Shaping a minibinder against PurS

We start with a 90-residue minibinder that lays two helices across its target, the bacterial phosphoribosylformylglycinamidine synthase subunit PurS.

Here is the target: MKVRILVSFKDSVLDPQGQTVKNALHTMGYAAVKDVRQGKVFELDLEGATKKEAETLVPEIARRVLANPIIEKFDWEILKGRQGSSP

And here is the starting design: SLKLKLLEKKAEREALKEATEKAEQENADFINQLRRLAAEAEKAGDKKLAKILKSAVKDGEIFAKEFVKQQKALEKEIDEEIEELEALHH

The two are predicted to dock like this:
């Protein structure tokens, strides 16, 4: 089973890169861009894990190793059929 | 227990320091990337883009300083909680 974990700053935490990009985009004329937030992506290969096991294991890994619980948040999803197939 | 709460707060404080230092380095790296992109735009003769990117460098430096101030305030709050717990633990 493959999963994707997105880690980003909590909404209350200033994101300097995001704010900088937003300002630049507004100056370039992209006025519809309301906000920009950066994130990091981790892709895990959980050999032999069931969906139920992943629902426990992935948040534990994210909280312990990938995301600081004070200033960061995470989301995750199970990846479906990412690779191309050969007949 | 009071002792367990103190140990947890100290661990939390150390983890915040490490996360803050990592984010500061990433902010600095991002600003340096903007400087390189501004230089590339200047070399390419795209003066409008070069000006936008130079302005982005200045903004990035300001926001990076604001981030540090926000993080120092969080560190201070946790440090004060640790001091209070230490006073109770004696």
């Amino acid at each position: 089973m493959k999963v994707r974990i997105l880690v980003s700053f909590k909404d209350s935490v200033l994101d300097p890169q995001g704010q900088t990009v937003k300002n630049a985009l507004h100056t370039m004329g992209y006025a519809a861009v309301k906000d920009v937030r950066q994130g990091k992506v981790f892709e895990l290969d959980l050999e032999g894990a069931t969906k139920k096991e992943a629902e426990t294991l992935v948040p534990e890994i994210a909280r312990r190793v990938l995301a600081n619980p004070i200033i960061e948040k995470f989301d995750w999803e199970i990846l479906k059929g990412r690779q191309g197939s050969s007949p | 227990s009071l002792k367990l709460k103190l140990l947890e707060k100290k661990a939390e404080r150390e983890a915040l320091k490490e996360a803050t230092e990592k984010a500061e380095q990433e902010n600095a790296d991002f600003i340096n990337q903007l400087r390189r992109l501004a230089a590339e735009a200047e070399k390419a003769g795209d003066k409008k883009l070069a000006k936008i990117l130079k302005s982005a460098v200045k903004d990035g430096e300001i926001f990076a300083k604001e981030f540090v101030k926000q993080q120092k305030a969080l560190e201070k709050e946790i440090d004060e909680e640790i001091e209070e717990l230490e006073a109770l633990h004696h």

On binder helix 1, E12, A15, L16 and A19 follow the target loop from N68 to I71. Further along, binder E26 forms a salt bridge with target K40, and binder F30 rests against Q17, T20 and V21 of a target helix. Binder helix 2 runs back over that helix with I52, D59, G60 and F63, then brings F67 and Q70 to the target loop around L14.

Every structure we discuss, and every gain, loss or tie, is a computational estimate rather than a measurement. Each round mutates the best binder so far, which we call the current lead.

Round 1. The F63L/L74V variant's engagement with the target likely weakens. On helix 2, leucine 63 meets target P16, Q19 and T20 just as phenylalanine does, but binder D59 loses its hydrogen bond to target N23. The shorter valine 74 still grazes target I70 and no longer reaches I71. Either mutation could be responsible, and we keep the starting design.

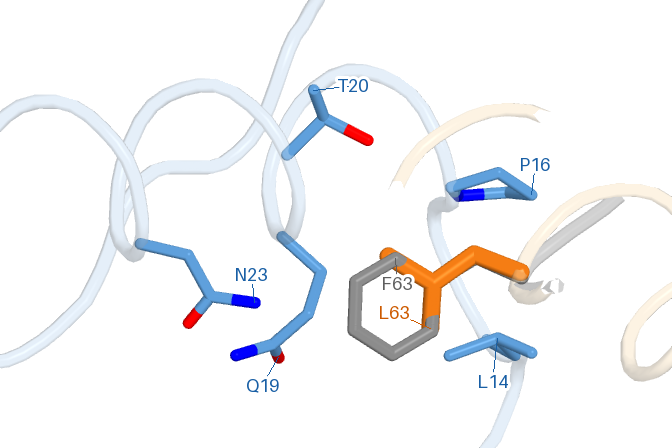
F63L beside target P16, Q19 and T20, with the old side chain gray, the new one orange and target residues blue. These views use one predicted model apiece and draw its polar contacts as dashes; a bond that most other predictions lack is treated as absent in the text.

Round 2. For E21A/K72E, the predicted result is roughly parity with the current lead. One mutation removes a charge on helix 1 and the other reverses one on helix 2. Neither position has a lasting contact with the target before or after, which probably explains the tie. We carry neither forward.

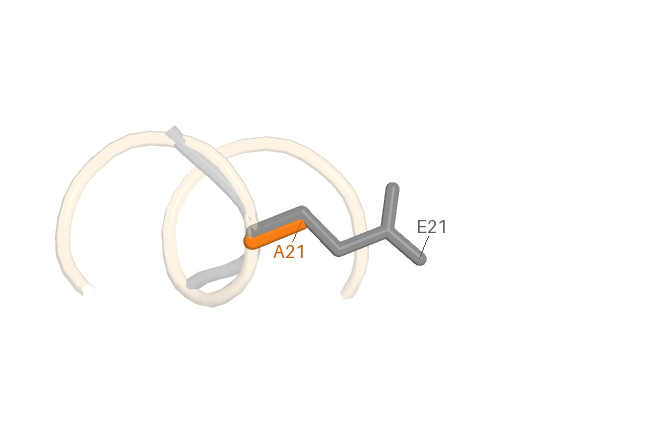
E21A on the binder, with no target residue near enough to be drawn.

Round 3. Variant K10R/A15G/T20V/F63L is predicted to be affinity-enhancing. Binder positions 10 and 20 make no stable target contact, and glycine 15 keeps alanine's backbone hydrogen bond to target N68. Leucine 63 adds target L14 to its neighbours, while binder D59 again lets go of target N23. Since F63L also appears in the losing first round, we cannot simply credit it. All four mutations enter the current lead.

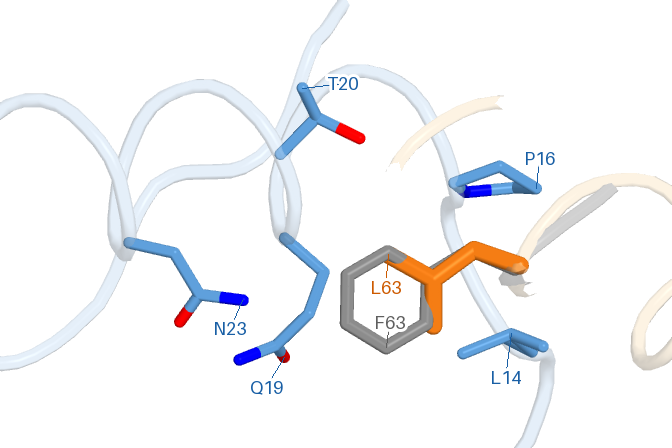
F63L among target L14, P16, Q19, T20 and N23.

Round 4. With the current lead as the baseline, L16I/A19G sharply lowers predicted affinity. On helix 1, leucine 16 spans target I70 and I71, whereas isoleucine holds only I70. Glycine 19 lacks the methyl group that sits against target N68, and binder I78 also loses its packing against target I70. The likely cost is a thinner covering of this loop.

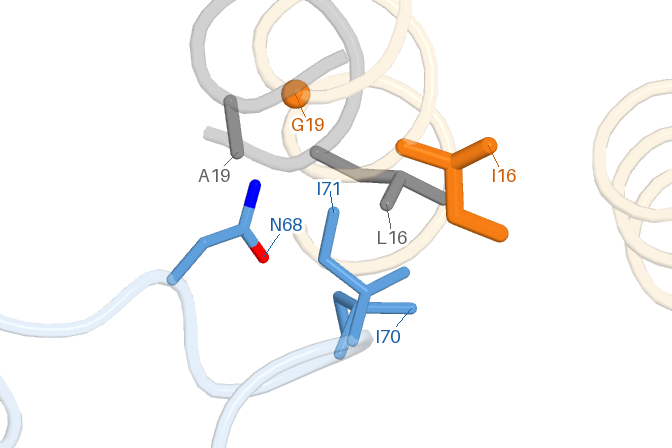
L16I/A19G facing target N68, I70 and I71.

Round 5. With E12D/A19T introduced, the modelled affinity rises. In the current lead, glutamate 12 only brushes target I70. The shorter aspartate forms a salt bridge with target R63, makes a backbone hydrogen bond to N68, and nestles against P69 and I70. Threonine 19 keeps target N68 and adds I71. Binder L16 and Q71 also gain packing against this loop, suggesting a closer fit overall. We carry both mutations forward.

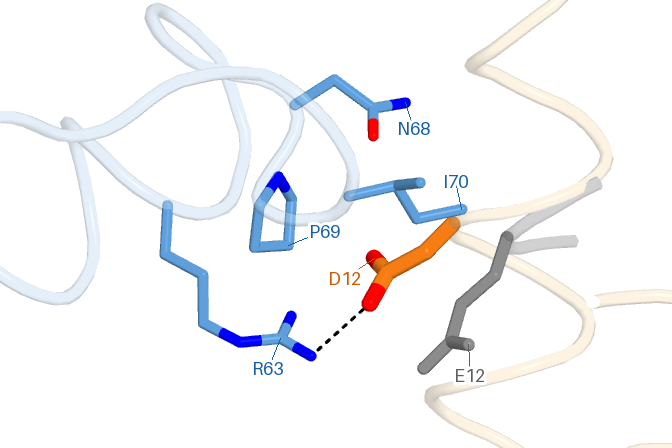
E12D with target R63, N68, P69 and I70.

Round 6. The I52F/F67R variant's hold on the target likely fades a great deal. On helix 2, phenylalanine 52 keeps target T27 but loses M28. Arginine 67 hydrogen-bonds to the backbone of target L14, yet gives up the aromatic contact with F9; a charge probably suits this nonpolar patch poorly. Helix 1 gains some contacts, but its E26 loses both target Q17 and K40.

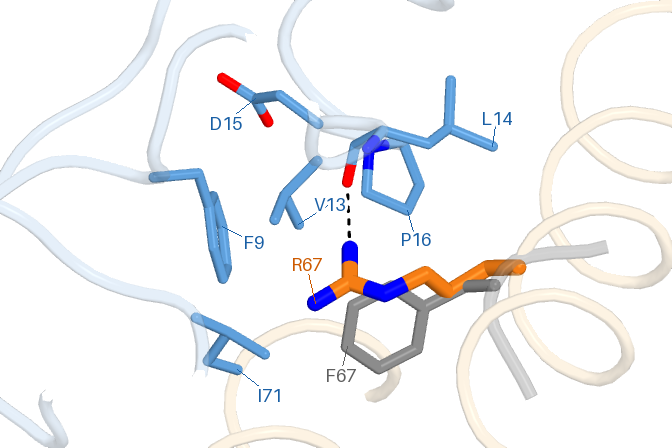
F67R near target F9, V13, L14 and P16.

Round 7. When we examine D12Q/A56L, the computed result is a large loss in binding. Neutral glutamine 12 keeps the loop contacts but cannot form the salt bridge with target R63. On helix 2, alanine 56 hardly reaches the target, while leucine presses against its N23 and A24. That bulk may shift the binder, since its E26 again parts from target Q17 and K40.

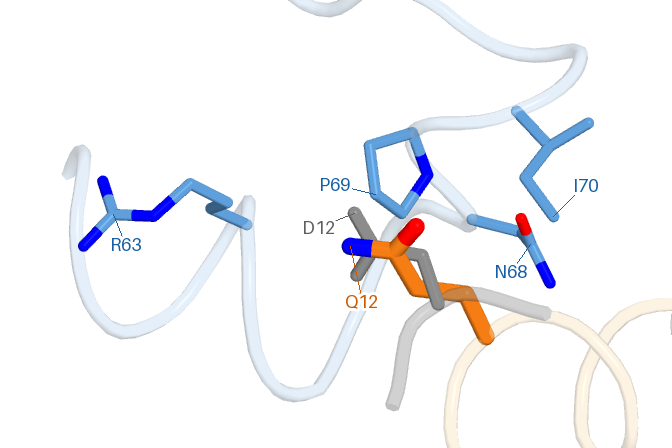
D12Q beside target R63, N68, P69 and I70.

Round 8. Variant D12Y/N27F/A56G/I78R is modelled as affinity-lowering. Tyrosine 12 trades the salt bridge with target R63 for a hydrogen bond to its backbone. Phenylalanine 27 adds target Q17 to its contact with P16, while positions 56 and 78 keep their neighbours. Binder E26 loses its hydrogen bond to that same Q17, and binder F30 loses target V21, so the added ring may disturb the nearby fit.

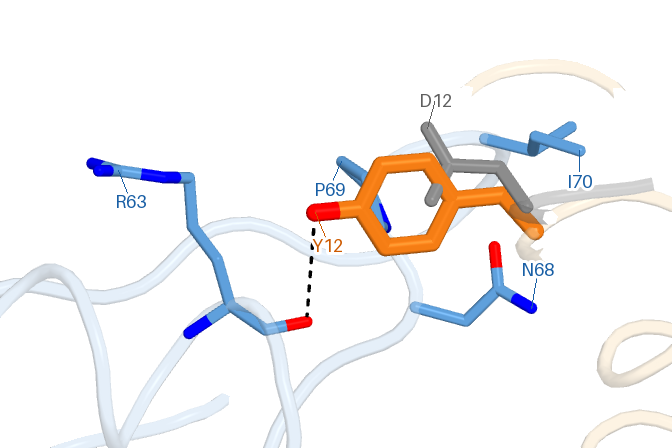
D12Y with target R63, N68, P69 and I70.

Round 9. Against the current lead, Q70I/Q71M keeps predicted affinity near baseline. On helix 2, glutamine 70 hydrogen-bonds to the backbone of target S12 and L14. Isoleucine cannot, and leans on L14 instead, while binder F67 loses that contact. Methionine 71 meets target I71 as glutamine does. Nonpolar contact may offset the lost bonds, and the current lead stays.

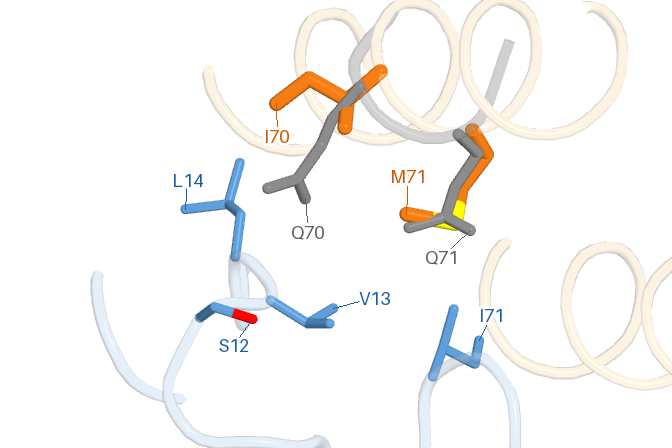
Q70I/Q71M alongside target S12, V13, L14 and I71.

Round 10. With R13A/L16P/N27F/F67V in place, expected affinity falls steeply. The variant cannot be placed reliably on the target, so we have no new contacts to read. Proline probably disrupts helix 1 where leucine 16 grips target N68, I70 and I71, and valine 67 removes the ring that meets target F9. We cannot separate these effects from the other mutations.

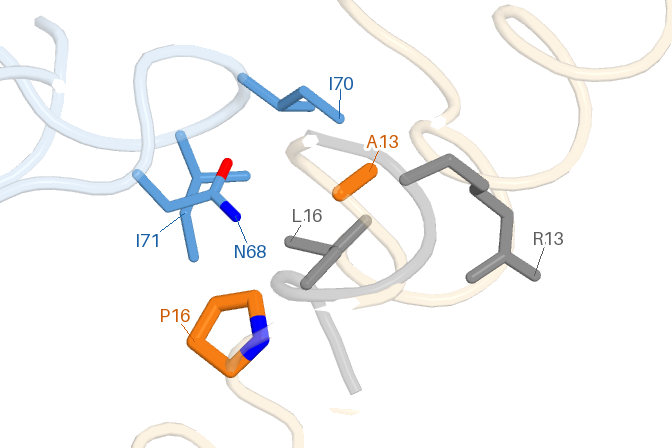
L16P/R13A near target N68, I70 and I71, with the variant laid onto the earlier design's pose.

Round 11. The G60R/F67Y variant's engagement likely drops sharply. Again, no dependable bound arrangement emerges. Glycine 60 lies close to target T20, where a long, charged arginine may not fit, and tyrosine 67 brings a hydroxyl to the nonpolar patch of target F9, L14 and P16. Both explanations are inferences from the current lead's structure.

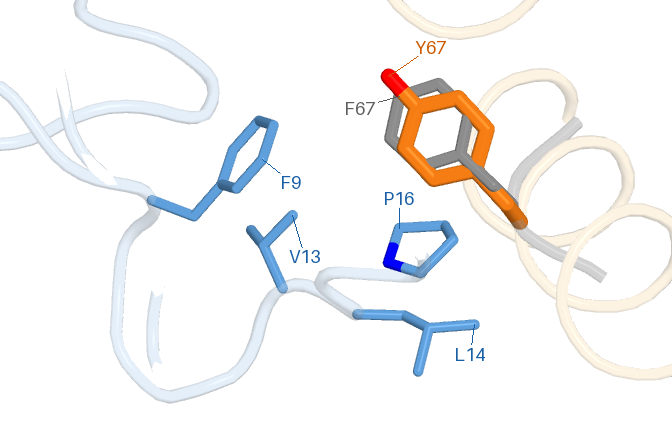
F67Y beside target F9, V13, L14 and P16.

Round 12. For E8P/V20H/E26R/E66N, predicted binding shows a heavy loss relative to the current lead. Arginine 26 hydrogen-bonds to target Q38, but puts a positive charge beside K40, where glutamate makes a salt bridge. Proline 8 may unsettle helix 1, and nearby binder D12 loses its bridge to target R63. Binder positions 20 and 66 remain marginal contacts.

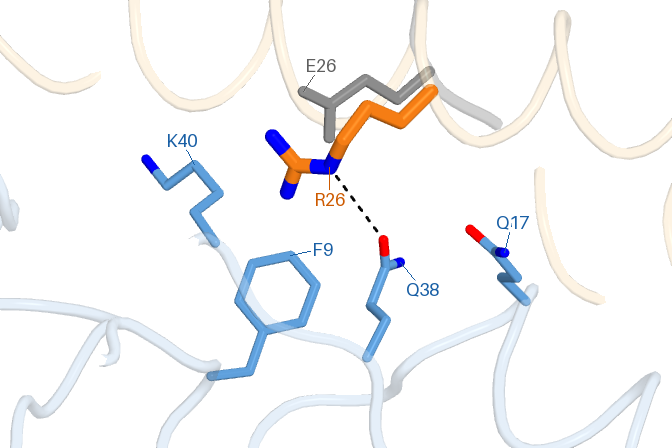
E26R among target F9, Q17, Q38 and K40.

Round 13. Variant G15A/E26F is computed to be strongly affinity-lowering. Alanine 15, like glycine, only skims target N68. Phenylalanine 26 preserves the backbone hydrogen bond to target Q17 but has no charge to pair with K40. Together with the previous round, this suggests that the acid matters, although neither round changes it alone.

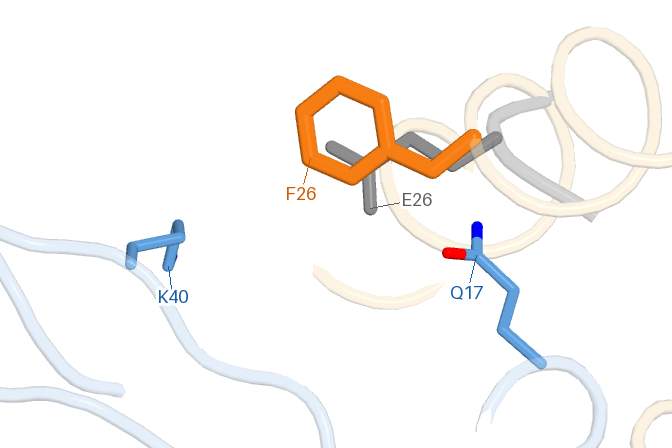
E26F next to target Q17 and K40.

Round 14. Compared with the current lead, E8H/E66I leaves modelled affinity about level. Position 8 loses a glancing contact with target R63. On helix 2, isoleucine 66 settles against target L14, which glutamate scarcely reaches, while binder Q70 loses its hydrogen bonds to that loop. As in round 9, packing may compensate. We keep neither mutation.

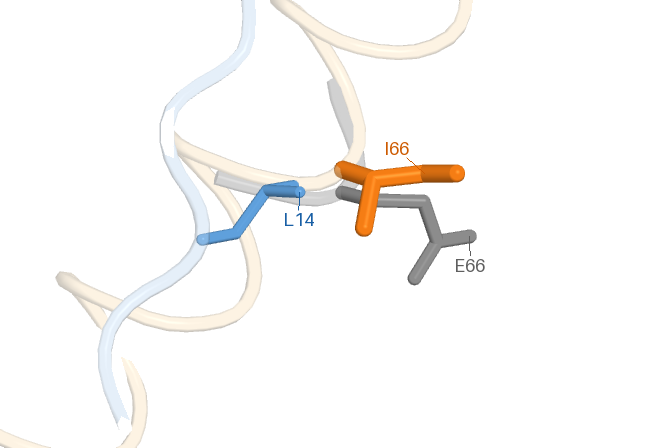
E66I beside target L14.

Round 15. With F30L/L63R/F67L/L74Y introduced, predicted affinity falls a long way. Leucine 30 no longer reaches target V21, arginine 63 loses target L14, and leucine 67 keeps only target P16. Binder E26 also separates from target Q17 and K40. Tyrosine 74 adds target V13 and I71, but this and other gains apparently cannot replace the central contacts.

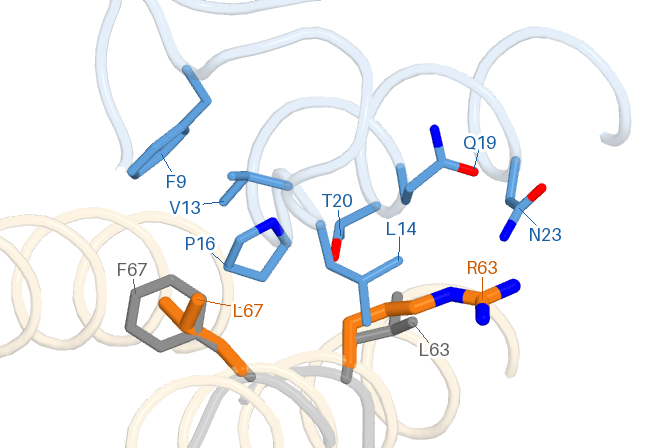
L63R/F67L with target F9, L14, P16 and Q19.

Round 16. The G60A/Q71M variant's engagement with the target likely intensifies. Alanine 60 sets a methyl group against target T20, which glycine only grazes, and alanine generally steadies a helix. Methionine 71 offers target I71 a less polar partner than glutamine. The tie in round 9, which includes Q71M, hints that G60A matters, but Q70I could mask a benefit there. Both mutations join the current lead.

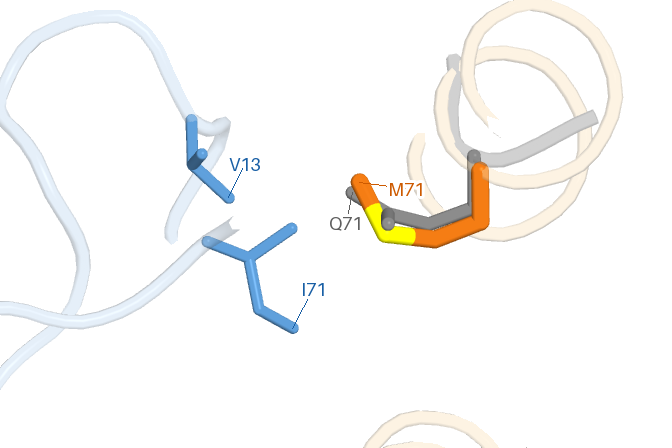
Q71M near target V13 and I71.

Round 17. For L63R/A64Y, the computed result is a large loss in binding. Arginine 63 keeps target P16 and Q19 but loses L14, as in round 15. Tyrosine 64, for all its size, only brushes target P16, as alanine does. Binder D59 gains hydrogen bonds to target T20 and N23, but placing a charge against nonpolar surface may cost more than they return.

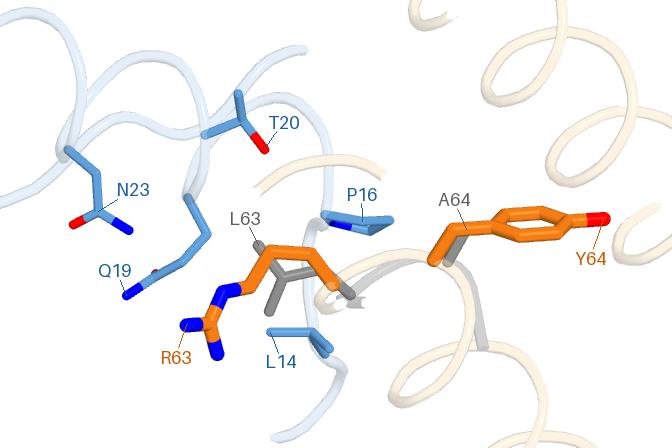
L63R/A64Y facing target L14, P16, Q19, T20 and N23.

Round 18. Variant E8D/L49E is predicted to be roughly affinity-preserving. Position 8 has no persistent target contact with either acid, and glutamate 49 gives up only leucine's faint touch on target M28. Binder F30 and I52 lose target V21 and T27 respectively, apparently at little cost. The current lead is unchanged.

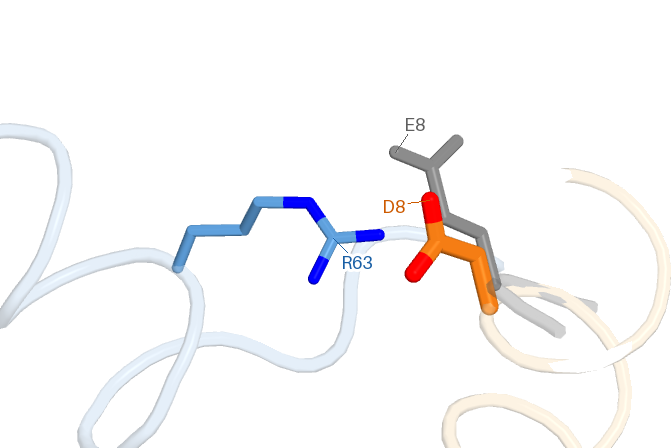
E8D with target R63.

Round 19. With the current lead as the baseline, L16Q/I52V lowers predicted affinity. Glutamine 16 hydrogen-bonds to target N68 and keeps I70, but loses leucine's contact with I71. The smaller valine 52 holds target M28 and loses T27. The new hydrogen bond seemingly does not repay the reduced packing, and we keep neither mutation.

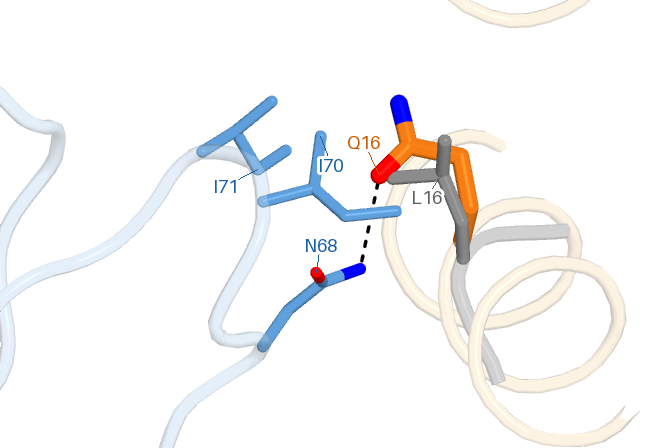
L16Q against target N68, I70 and I71.

The best design is therefore the one from round 16, carrying K10R/E12D/A15G/A19T/T20V/G60A/F63L/Q71M. It is predicted to bind far better than the starting design, and its interface is modelled with confidence.

Here is its sequence: SLKLKLLEKRADREGLKETVEKAEQENADFINQLRRLAAEAEKAGDKKLAKILKSAVKDAEILAKEFVKQMKALEKEIDEEIEELEALHH

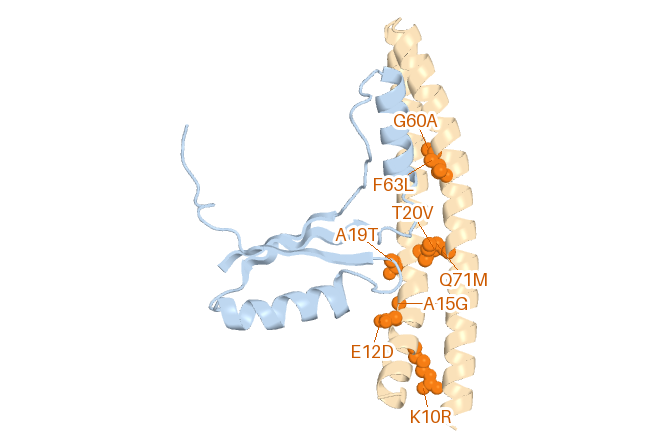
The whole final complex, with the target pale blue, the binder pale orange and side chains that differ from the start as orange spheres.

So what does PurS want from a binder? Since the mutations come in groups, our reading of each position is an inference. Along the target loop from N68 to I71, the predictions favor close coverage by binder D12, L16, T19, M71 and L74. Aspartate is the favored residue at 12, though its salt bridge to target R63 is absent from the final model, so fit may matter as much as charge. They also favor glutamate at binder position 26: every variant that loses its bridge to target K40 fares far worse.

In the centre, the predictions favor nonpolar side chains matched to the space. Binder F67 covers target F9, L14 and P16, with binder L63 alongside. Binder F30 and a small A60 meet target T20, and binder I52 reaches target T27 and M28. The hydrogen bonds from binder Q70 look exchangeable for packing, and binder positions 21, 49 and 72 look tolerant. The predictions argue against proline in helix 1, arginine at binder positions 60, 63 or 67, and replacing the binder's L16 or F67.